User: How does an antibody grip a site where charged, polar helices sit beside loops rich in proline and glycine? The target is a DUF4936 domain-containing protein from Burkholderiales, possibly just one domain of it.

Target sequence: MAVARELFIYYRAKTADATALQSEVMAHQTRLRNRFPGLQARLLRRPEPADGWHTWMETYALPGHPDGVTEALEQSIEQSAAEALAPLGCTARHVEVFVPCAC

Starting antibody Fv: VH: EVQLQQSGPGLVKPSQTLSLTCAISGDSVSSRNSLWNWIRQSPSRGLEWLGRTFYNGRWNNDYAVSVKSRITINPDTSKNQFSLQLNSVTPEDTAVYYCARAYYDIELAPSPHGLDVWGQGTMVTVSS VL: QAVVTQPASVSGSPGQSITISCTGTSSDVGGLDYVSWYQQHPGKAPKLIIYEDSKRASGISYRFSGSKSGNTASLTISGLQAEDEANYYCSSIDDGNSFGGGTKVTVL

Predicted complex (target, then binder):
């Protein structure tokens, strides 16, 4: 059974930067979808900030591909994020890999 | 050698559906390394990418925002071709329509290659 | 919003080098995204000459070179020849391969 990797990437940013961060991540994810056909990308956050910080989550999946988001694709996603988010004061990105459970 | 041959009517009345077909030889419409695109060209708009269809284990479509509400691109694996349908056309949809292939290395070359194979073009006039 | 801008025309004499620019808007974050260049002679389909900013397509003369710096991509044609007289289009993969307005190259 093929192991389809999905990425869940979380970090924090100041609430004051929320509008700019959302704009930059949405643009970065649009470029990724154009560059990597079939890539699904989402941006989420926790509903409430903590101590002036939002917790953000980016998710990435490549449905239909037997390996999903490969390590090479992961590296490309992180390089694009580094370029897009460099001017923002985000905390370190925590990259977590999950696979679908068999039903 | 990959070749693309277009067919379809050159005259369409306003409010009707423009329908074109692109037949593929030398490659498969279901190839995991190929993206199948439609582009149009007019004096007023220049070259305009309309959308693509492709197979990567499942069928996918991407459409340009400007036409997303009116466009459908479908593969036909039995005939090894793909089609363009553009609903509710107006004279502003008058253009030369092209189908084109882009190569995509799923092992993550940095991006799809450019549109490396083009059909011959089909002049479509939308006129009352 | 990834609109690219090209000059309407560029001219040069045989044997000279010319450069065609392709500039994204000032609101493009991260600059242009993977640029391709196409040559189109009258009555014919466009032909890919450069992809991924600087890679020549199969069968394309070394006289054609591409580069990118920040928000500007450039196509350079060295050793200009009569058959290079054509329209040239850049494209970016932002918003699904948007195209520039085209540049007519005239060989004097």
């Amino acid at each position: 059974m093929a192991v389809a990797r999905e990425l869940f990437i979380y970090y924090r940013a100041k609430t004051a930067d929320a509008t700019a961060l959302q704009s930059e991540v949405m643009a970065h994810q649009t470029r990724l979808r154009n560059r990597f056909p079939g890539l699904q990308a989402r941006l989420l956050r926790r509903p409430e900030p903590a101590d002036g910080w939002h917790t953000w989550m980016e998710t990435y999946a490549l449905p239909g591909h037997p390996d999903g988001v490969t390590e090479a694709l992961e590296q490309s996603i992180e390089q694009s994020a580094a370029e897009a988010l460099a001017p923002l004061g985000c905390t370190a990105r925590h990259v977590e890999v999950f696979v679908p459970c068999a039903c | 050698e990959v070749q693309l041959q277009q067919s379809g009517p050159g005259l369409v009345k306003p409010s009707q559906t423009l329908s074109l077909t692109c037949a593929i030889s030398g490659d498969s419409v279901s190839s995991r390394n190929s993206l199948w695109n439609w582009i149009r060209q007019s004096p007023s708009r220049g070259l305009e990418w309309l959308g693509r269809t492709f197979y990567n284990g499942r069928w996918n479509n991407d459409y340009a925002v400007s036409v997303k509400s009116r466009i459908t691109i479908n593969p036909d694996t039995s005939k090894n071709q793909f089609s363009l349908q553009l609903n509710s056309v107006t004279p502003e949809d008058t253009a030369v329509y092209y189908c084109a292939r882009a190569y995509y290395d799923i092992e993550l070359a940095p991006s799809p290659h450019g549109l490396d194979v083009w059909g011959q073009g089909t002049m479509v006039t939308v006129s009352s | 919003q990834a609109v690219v801008t090209q000059p309407a025309s560029v001219s040069g004499s045989p044997g000279q080098s010319i450069t065609i620019s392709c500039t994204g808007t000032s609101s493009d974050v991260g600059g242009l995204d993977y640029v391709s260049w196409y040559q189109q002679h009258p009555g014919k389909a466009p032909k890919l000459i450069i992809y991924e900013d600087s890679k020549r397509a199969s069968g394309i003369s070394y006289r054609f070179s591409g580069s990118k710096s920040g928000n500007t991509a450039s196509l350079t044609i060295s050793g200009l020849q009569a058959e290079d007289e054509a329209n040239y289009y850049c494209s970016s993969i932002d918003d699904g391969n948007s195209f520039g307005g085209g540049t007519k190259v005239t060989v004097l």

Expert: Such a site offers a mix of charges to pair with, backbone groups to hydrogen-bond to and nonpolar surface to cover. All structures and binding effects here are predictions from scoring modelled interfaces, not measurements.

Numbering runs sequentially along each chain. Antibody residues are marked heavy or light, and all others are the target's. Each variant is built on and compared with the reference, the best design so far.

User: What do heavy R32G in CDR-H1, and heavy G57D and R58K in CDR-H2, do together?

Expert: Predicted stability is essentially unchanged, so the starting design remains the reference. Heavy Gly32 loses the arginine's faint contact with target Gly64 and Pro66, and heavy Lys58 leaves Pro63 and Gly64, only grazing Gln40. Meanwhile, heavy Asp57 settles against Pro63 and heavy Ile106 against Leu62, so gains may offset losses.

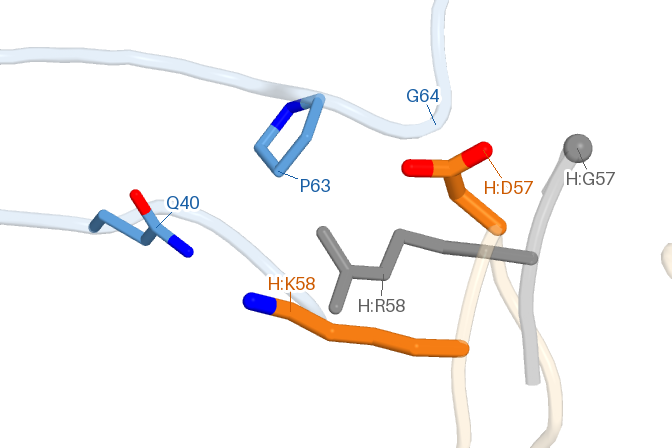
Heavy R58K and G57D near target Gln40, Pro63 and Gly64, with old side chains gray, new ones orange and target residues blue. In every panel, a dashed line is a polar contact in that particular model; a bond that most other predictions lack is treated as absent in the text.

User: And light Y34A, in CDR-L1?

Expert: It makes no appreciable difference to predicted stability and is not kept. Light Tyr34 lies against target Arg35, while alanine makes no lasting contact. The ring seems dispensable, perhaps because other residues also surround that arginine.

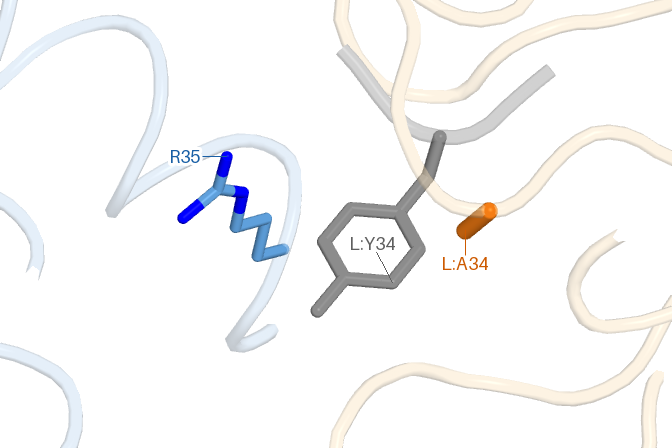
Light Y34A beside target Arg35.

User: What about heavy Y104S, in CDR-H3?

Expert: This edit is predicted to destabilize the complex and is dropped. Heavy Tyr104 covers target Phe36 and Pro37; with serine, the antibody cannot be placed reliably. Aromatic rings sit well against proline, and a small polar side chain probably leaves that surface exposed.

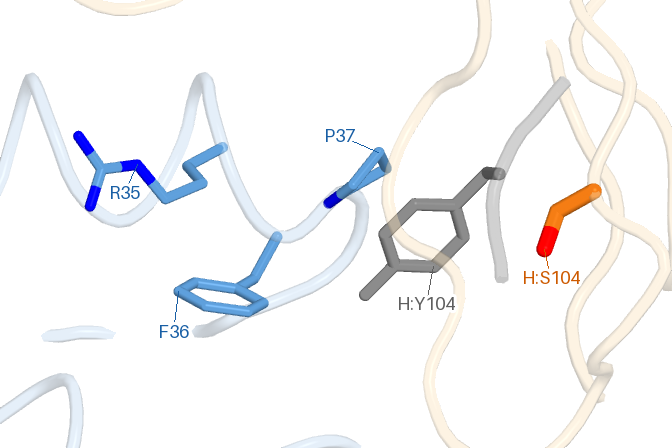
Heavy Y104S with target Arg35, Phe36 and Pro37.

User: How does light I93L, in CDR-L3, fare?

Expert: It is predicted to stabilize the complex greatly and becomes the reference. Like isoleucine, light Leu93 makes a backbone hydrogen bond to target Asn34 and rests against Arg35, though it no longer packs against Asn34. Around it, target Arg31 gains a backbone hydrogen bond from light Gly31 and salt bridges with light Asp33 and Asp94. Moving the side chain's branch away from the backbone may let the light-chain loops seat better on this helix.

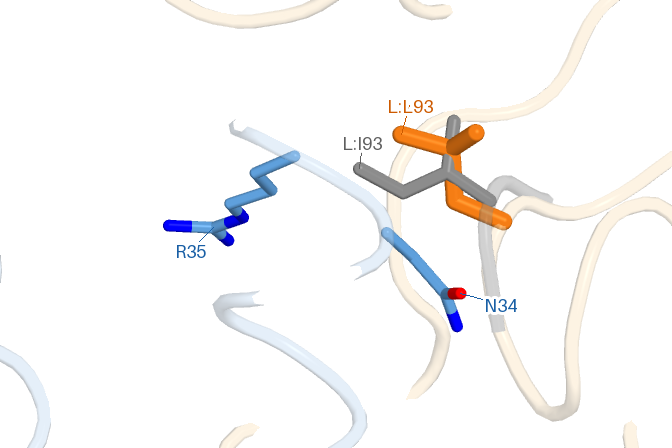
Light I93L next to target Asn34 and Arg35.

User: What happens with heavy R58S in CDR-H2, plus light G30E and D33G in CDR-L1?

Expert: Strong destabilization is predicted, so the reference stands. Heavy Arg58's packing on target Pro63 and Gly64 disappears, as do light Gly30's slight touch on Arg31 and light Asp33's salt bridges with Arg31 and Arg35. The pose shifts, and new hydrogen bonds from heavy Arg52 and Tyr104 to the target backbone do not compensate. Removing an acid from between the arginines is a plausible cause, but no edit is isolated.

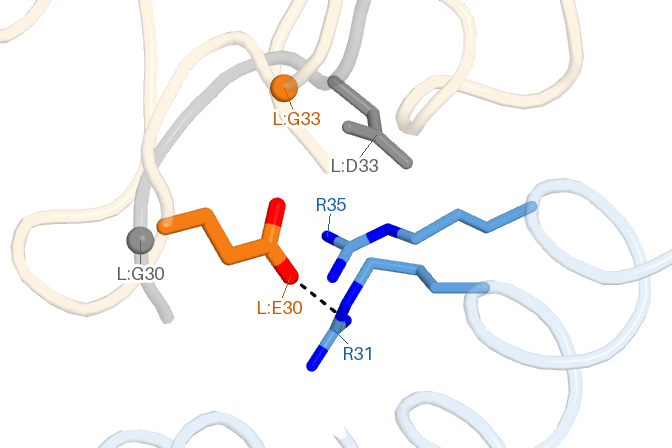
Light G30E and D33G near target Arg31 and Arg35.

User: Take heavy G57R, heavy I106M and light L93M, in CDR-H2, CDR-H3 and CDR-L3.

Expert: Together they are predicted to destabilize the complex severely and are discarded. In the reference, heavy Gly57 skims target Gly64, heavy Ile106 leans on Phe36, and light Leu93 holds Asn34 and Arg35. The longer, more flexible replacements yield no trustworthy pose, so the contacts cannot show which is responsible.

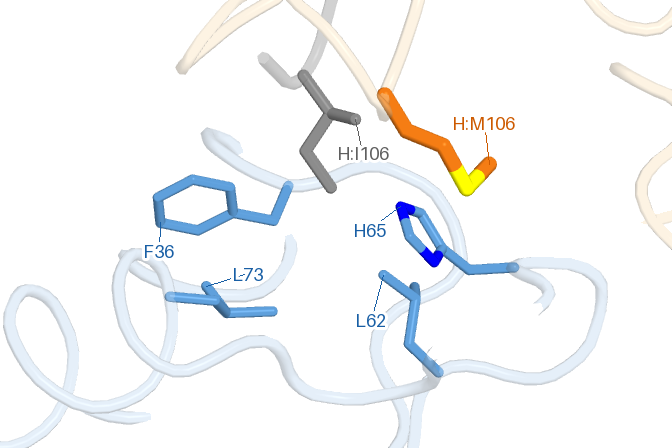
Heavy I106M among target Phe36, Leu62, His65 and Leu73.

User: And heavy I106P alone?

Expert: The complex is predicted to be much less stable, and the reference holds. Proline gives up the isoleucine's contact with target Phe36 and only brushes His65. Farther off, light Gly31 loses its hydrogen bond to Arg31. With its restricted backbone, proline may reshape CDR-H3 while nothing replaces the lost packing.

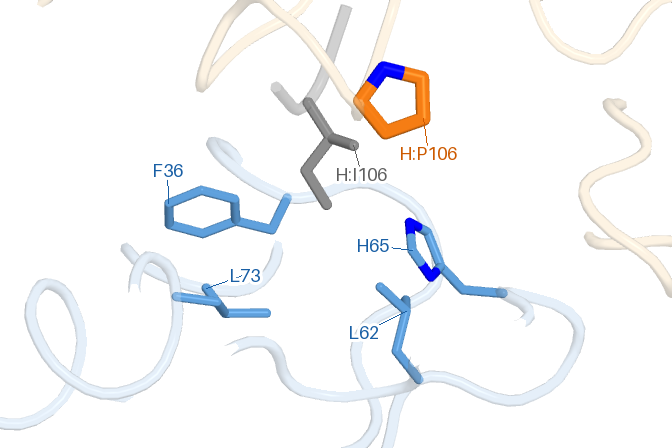
Heavy I106P with target Phe36, Leu62, His65 and Leu73.

User: What does heavy R52V do in CDR-H2?

Expert: It is predicted to destabilize the complex sharply and is set aside. Heavy Arg52 packs against target Pro37, whereas valine has no persistent contact. Arginine offers a long stem and a flat tip as well as charge, and valine is probably too short to substitute.

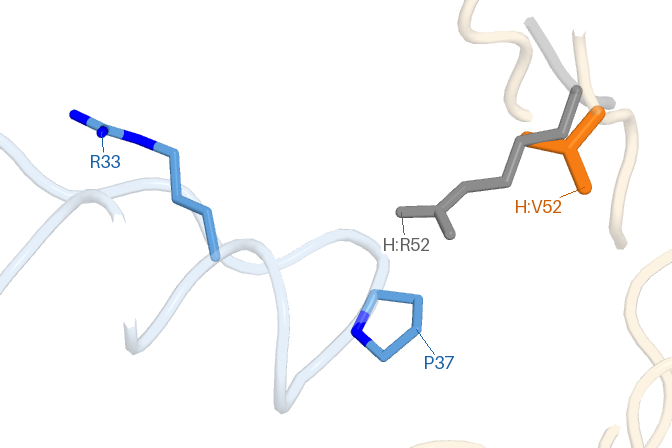
Heavy R52V near target Arg33 and Pro37.

User: How about heavy P112E, in CDR-H3?

Expert: A large predicted destabilization rules it out. Heavy Pro112 nestles against target Arg35 and Pro37, and glutamate leaves the binding pose unresolved. An acid near arginine can look attractive, but this position probably needs proline's compact nonpolar ring or the loop shape it imposes.

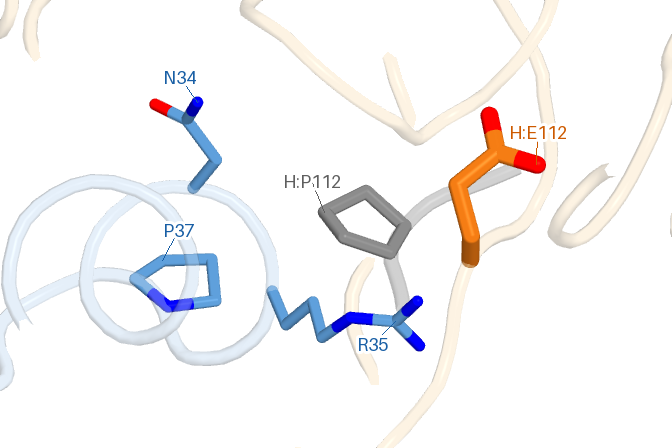
Heavy P112E beside target Asn34, Arg35 and Pro37.

User: Suppose heavy I106P comes with heavy P110V, also in CDR-H3, and light G96E in CDR-L3.

Expert: This combination is predicted to stabilize the complex, and all three edits enter the reference. Heavy Pro106 now packs against target His65, heavy Ala109 covers Phe36 and Ala72, and heavy Glu107 makes a backbone hydrogen bond to Thr70. Heavy Val110 only grazes Phe36, much as the proline did, and light Glu96 loses the glycine's faint contact with Asn34.

Since I106P alone does badly, its effect depends on context. Adding one proline while removing another may let CDR-H3 cover Phe36 in a new way, though the companion edits' contributions cannot be separated.

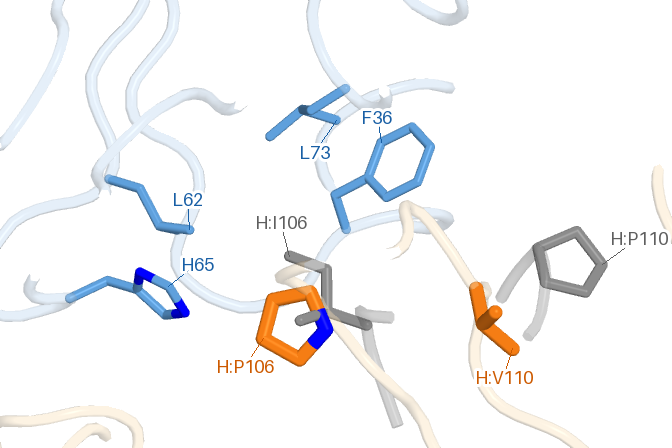
Heavy I106P and P110V with target Phe36, Leu62, His65 and Leu73.

User: What comes of heavy R52S?

Expert: Serine here is predicted to destabilize the complex greatly and is not adopted. The arginine's contact with target Pro37 vanishes, and the salt bridge between light Asp94 and Arg31 goes too. Both valine and serine fall short, suggesting that reach matters, although both also remove a positive charge.

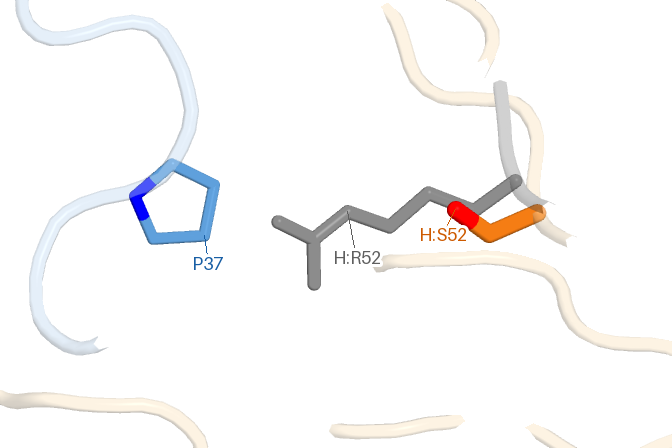
Heavy R52S next to target Pro37.

User: And light D94H, in CDR-L3?

Expert: Predicted stability stays about level, and the reference is unchanged. Histidine abandons the salt bridge with target Arg31 and just brushes Asn34. Elsewhere, heavy Arg32 and Glu107 gain hydrogen bonds to the target backbone, while heavy Arg58 leaves Pro63 and Gly64. The salt bridge seems replaceable, so it is unlikely to explain the benefit of light I93L by itself.

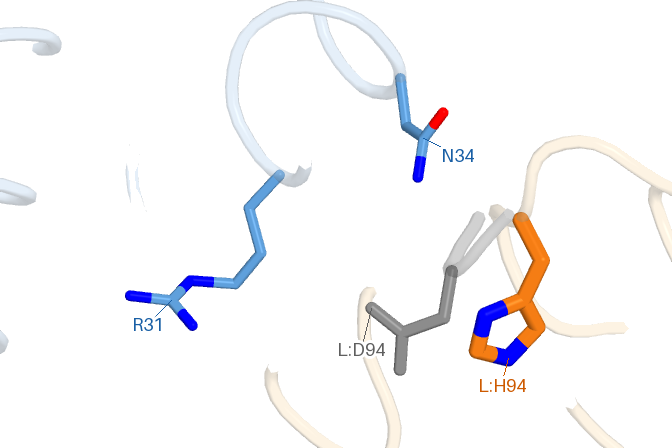
Light D94H near target Arg31 and Asn34.

User: What is the effect of heavy F54Y, in CDR-H2?

Expert: It is roughly neutral for predicted stability and is not carried forward. The ring stays on target Pro37, and a hydrogen bond to the Gly38 backbone replaces packing on that residue. Heavy Arg58 again loses its contacts. The new bond may only repay the cost of taking the hydroxyl out of water.

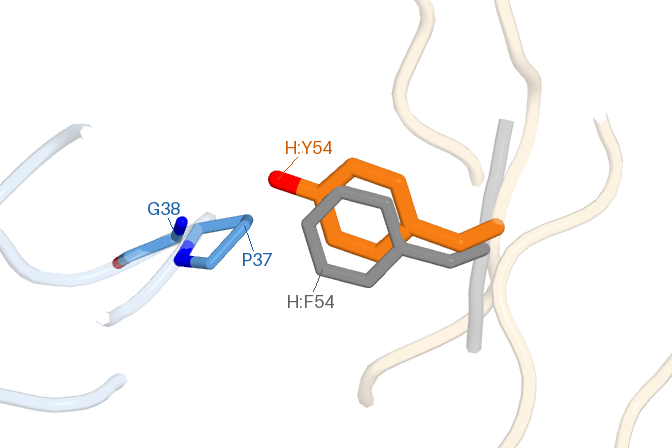
Heavy F54Y against target Pro37 and Gly38.

User: What about light L32E, in CDR-L1?

Expert: The prediction is that it destabilizes the complex, so leucine stays. Light Leu32 hardly touches target Arg31. Glutamate forms a salt bridge with Arg35 and a hydrogen bond to Ser80, but sits close to the negatively charged Glu83. Light Gly31 and Asp33 also lose their hold on Arg31. Repulsion and those losses probably outweigh the new bonds.

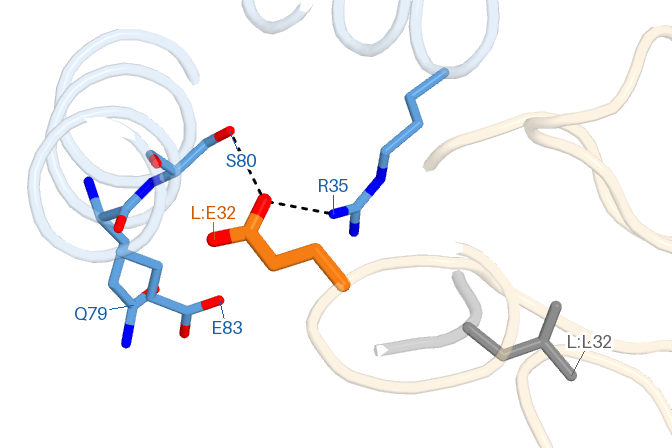
Light L32E with target Arg35, Gln79, Ser80 and Glu83, the old binder overlaid on the new pose.

User: How does light L93T compare?

Expert: It is predicted to destabilize the complex markedly and is dropped. Light Leu93 engages target Asn34 and Arg35, but threonine gives no dependable pose. Threonine is smaller and more polar, and like isoleucine it branches right beside the backbone. Leucine's advantage over both suggests that shape matters here.

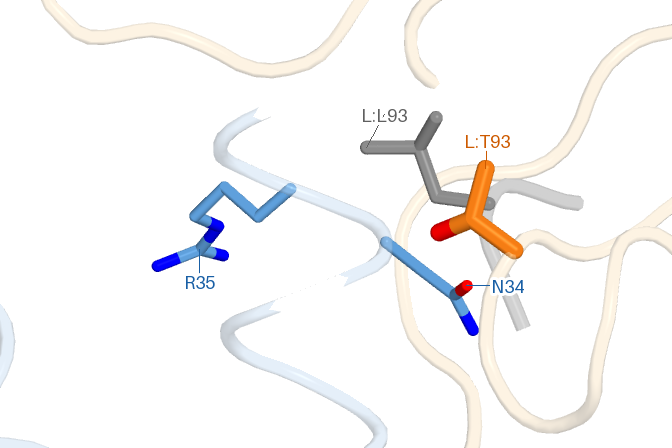
Light L93T beside target Asn34 and Arg35.

User: Consider heavy R58L and N60S in CDR-H2, with heavy Y104T in CDR-H3.

Expert: The set is predicted to leave the complex far less stable and is not retained. In the reference, heavy Arg58 lies on target Pro63 and Gly64, heavy Asn60 skims Gly38, and heavy Tyr104 covers Pro37. The variant's placement is uncertain. Losing the ring is a reasonable suspect given heavy Y104S, but the other edits may contribute.

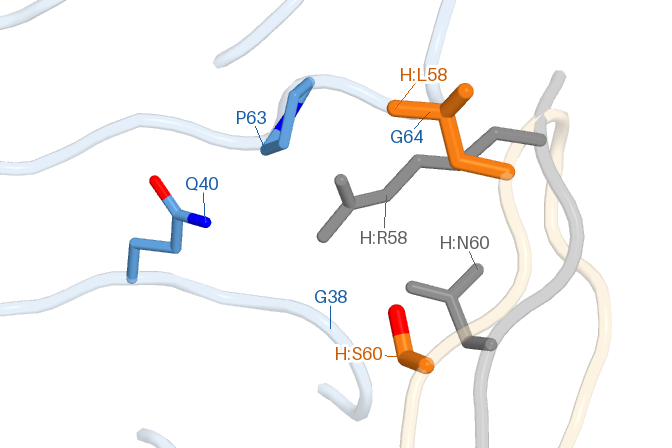
Heavy R58L and N60S near target Gly38, Gln40, Pro63 and Gly64.

User: And heavy N60Y together with heavy Y104R and L108Y in CDR-H3?

Expert: These are predicted to destabilize the complex strongly, leaving the reference in place. Heavy Asn60 and Leu108 make only glancing contact with target Gly38 and Ala72, respectively, and the variant has no reliable pose. The new tyrosines might crowd the interface, or arginine might be a poor substitute for the ring on Pro37; these possibilities cannot be told apart.

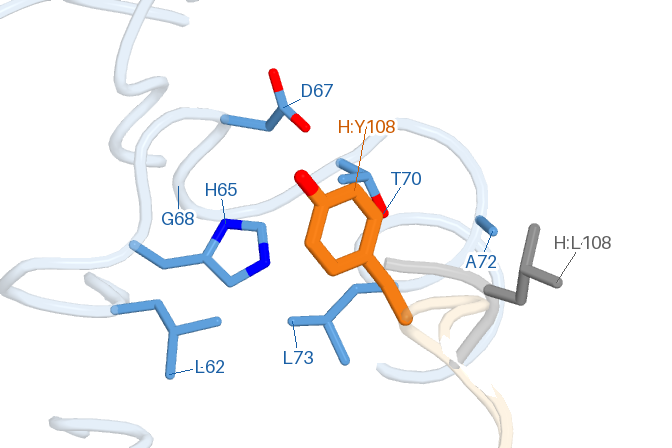
Heavy L108Y near target His65, Thr70, Ala72 and Leu73, the variant overlaid on the earlier design's pose.

User: What does heavy N56I do in CDR-H2?

Expert: It is predicted to stabilize the complex and joins the reference. Heavy Asn56 only skirts the target loop from Leu62 to Pro66, whereas isoleucine packs against Leu62. Heavy Arg32 also gains contact with Pro66 and light Tyr34 with Arg35, although light Asp94 loses its salt bridge. A nonpolar side chain probably suits the target's leucine better than a loosely placed amide.

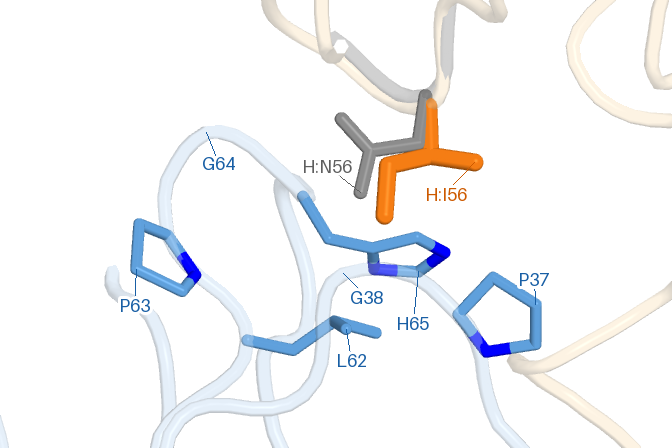
Heavy N56I with target Pro37, Gly38 and Leu62 through His65.

User: Which design is best overall?

Expert: The one carrying heavy N56I, I106P and P110V with light I93L and G96E. It is predicted to form a far more stable complex than the starting design, and its interface is modelled with confidence.

Final sequences: VH: EVQLQQSGPGLVKPSQTLSLTCAISGDSVSSRNSLWNWIRQSPSRGLEWLGRTFYIGRWNNDYAVSVKSRITINPDTSKNQFSLQLNSVTPEDTAVYYCARAYYDPELAVSPHGLDVWGQGTMVTVSS VL: QAVVTQPASVSGSPGQSITISCTGTSSDVGGLDYVSWYQQHPGKAPKLIIYEDSKRASGISYRFSGSKSGNTASLTISGLQAEDEANYYCSSLDDENSFGGGTKVTVL

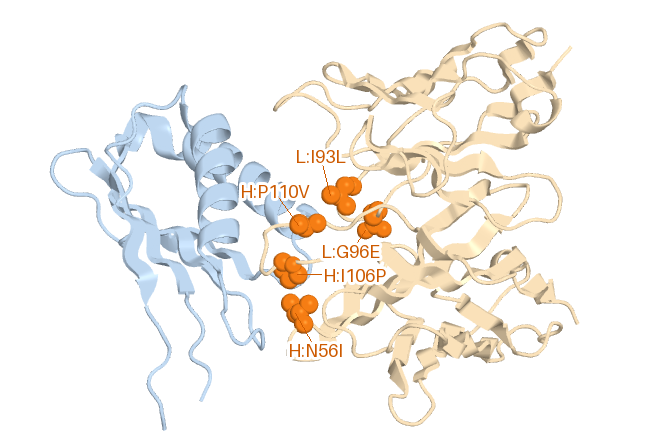
The whole final complex, with the target pale blue, the binder pale orange and side chains that differ from the start as orange spheres.

User: So what does this target want from a binder?

Expert: The predictions favor enclosing target Arg35, Phe36 and Pro37 with well-fitted side chains: a long arginine at heavy 52, aromatic rings at heavy 54 and 104, proline at heavy 112 and leucine at light 93. An acid at light 33 pairs with Arg35 and appears worth keeping, though it is never changed alone.

Beside that core, they favor nonpolar isoleucine at heavy 56 against target Leu62, and a CDR-H3 shape that brings heavy Ala109 onto Phe36, Ala72 and Leu73. Proline at heavy 106 is favored only with its companion edits. Light 34 and 94 tolerate the replacements tried.

The predictions argue against shortening heavy 52, removing the ring at heavy 104, placing glutamate at heavy 112 or at light 32 near target Glu83, and branching close to the backbone at light 93. An added salt bridge or hydrogen bond is expected to help only if the surrounding fit survives.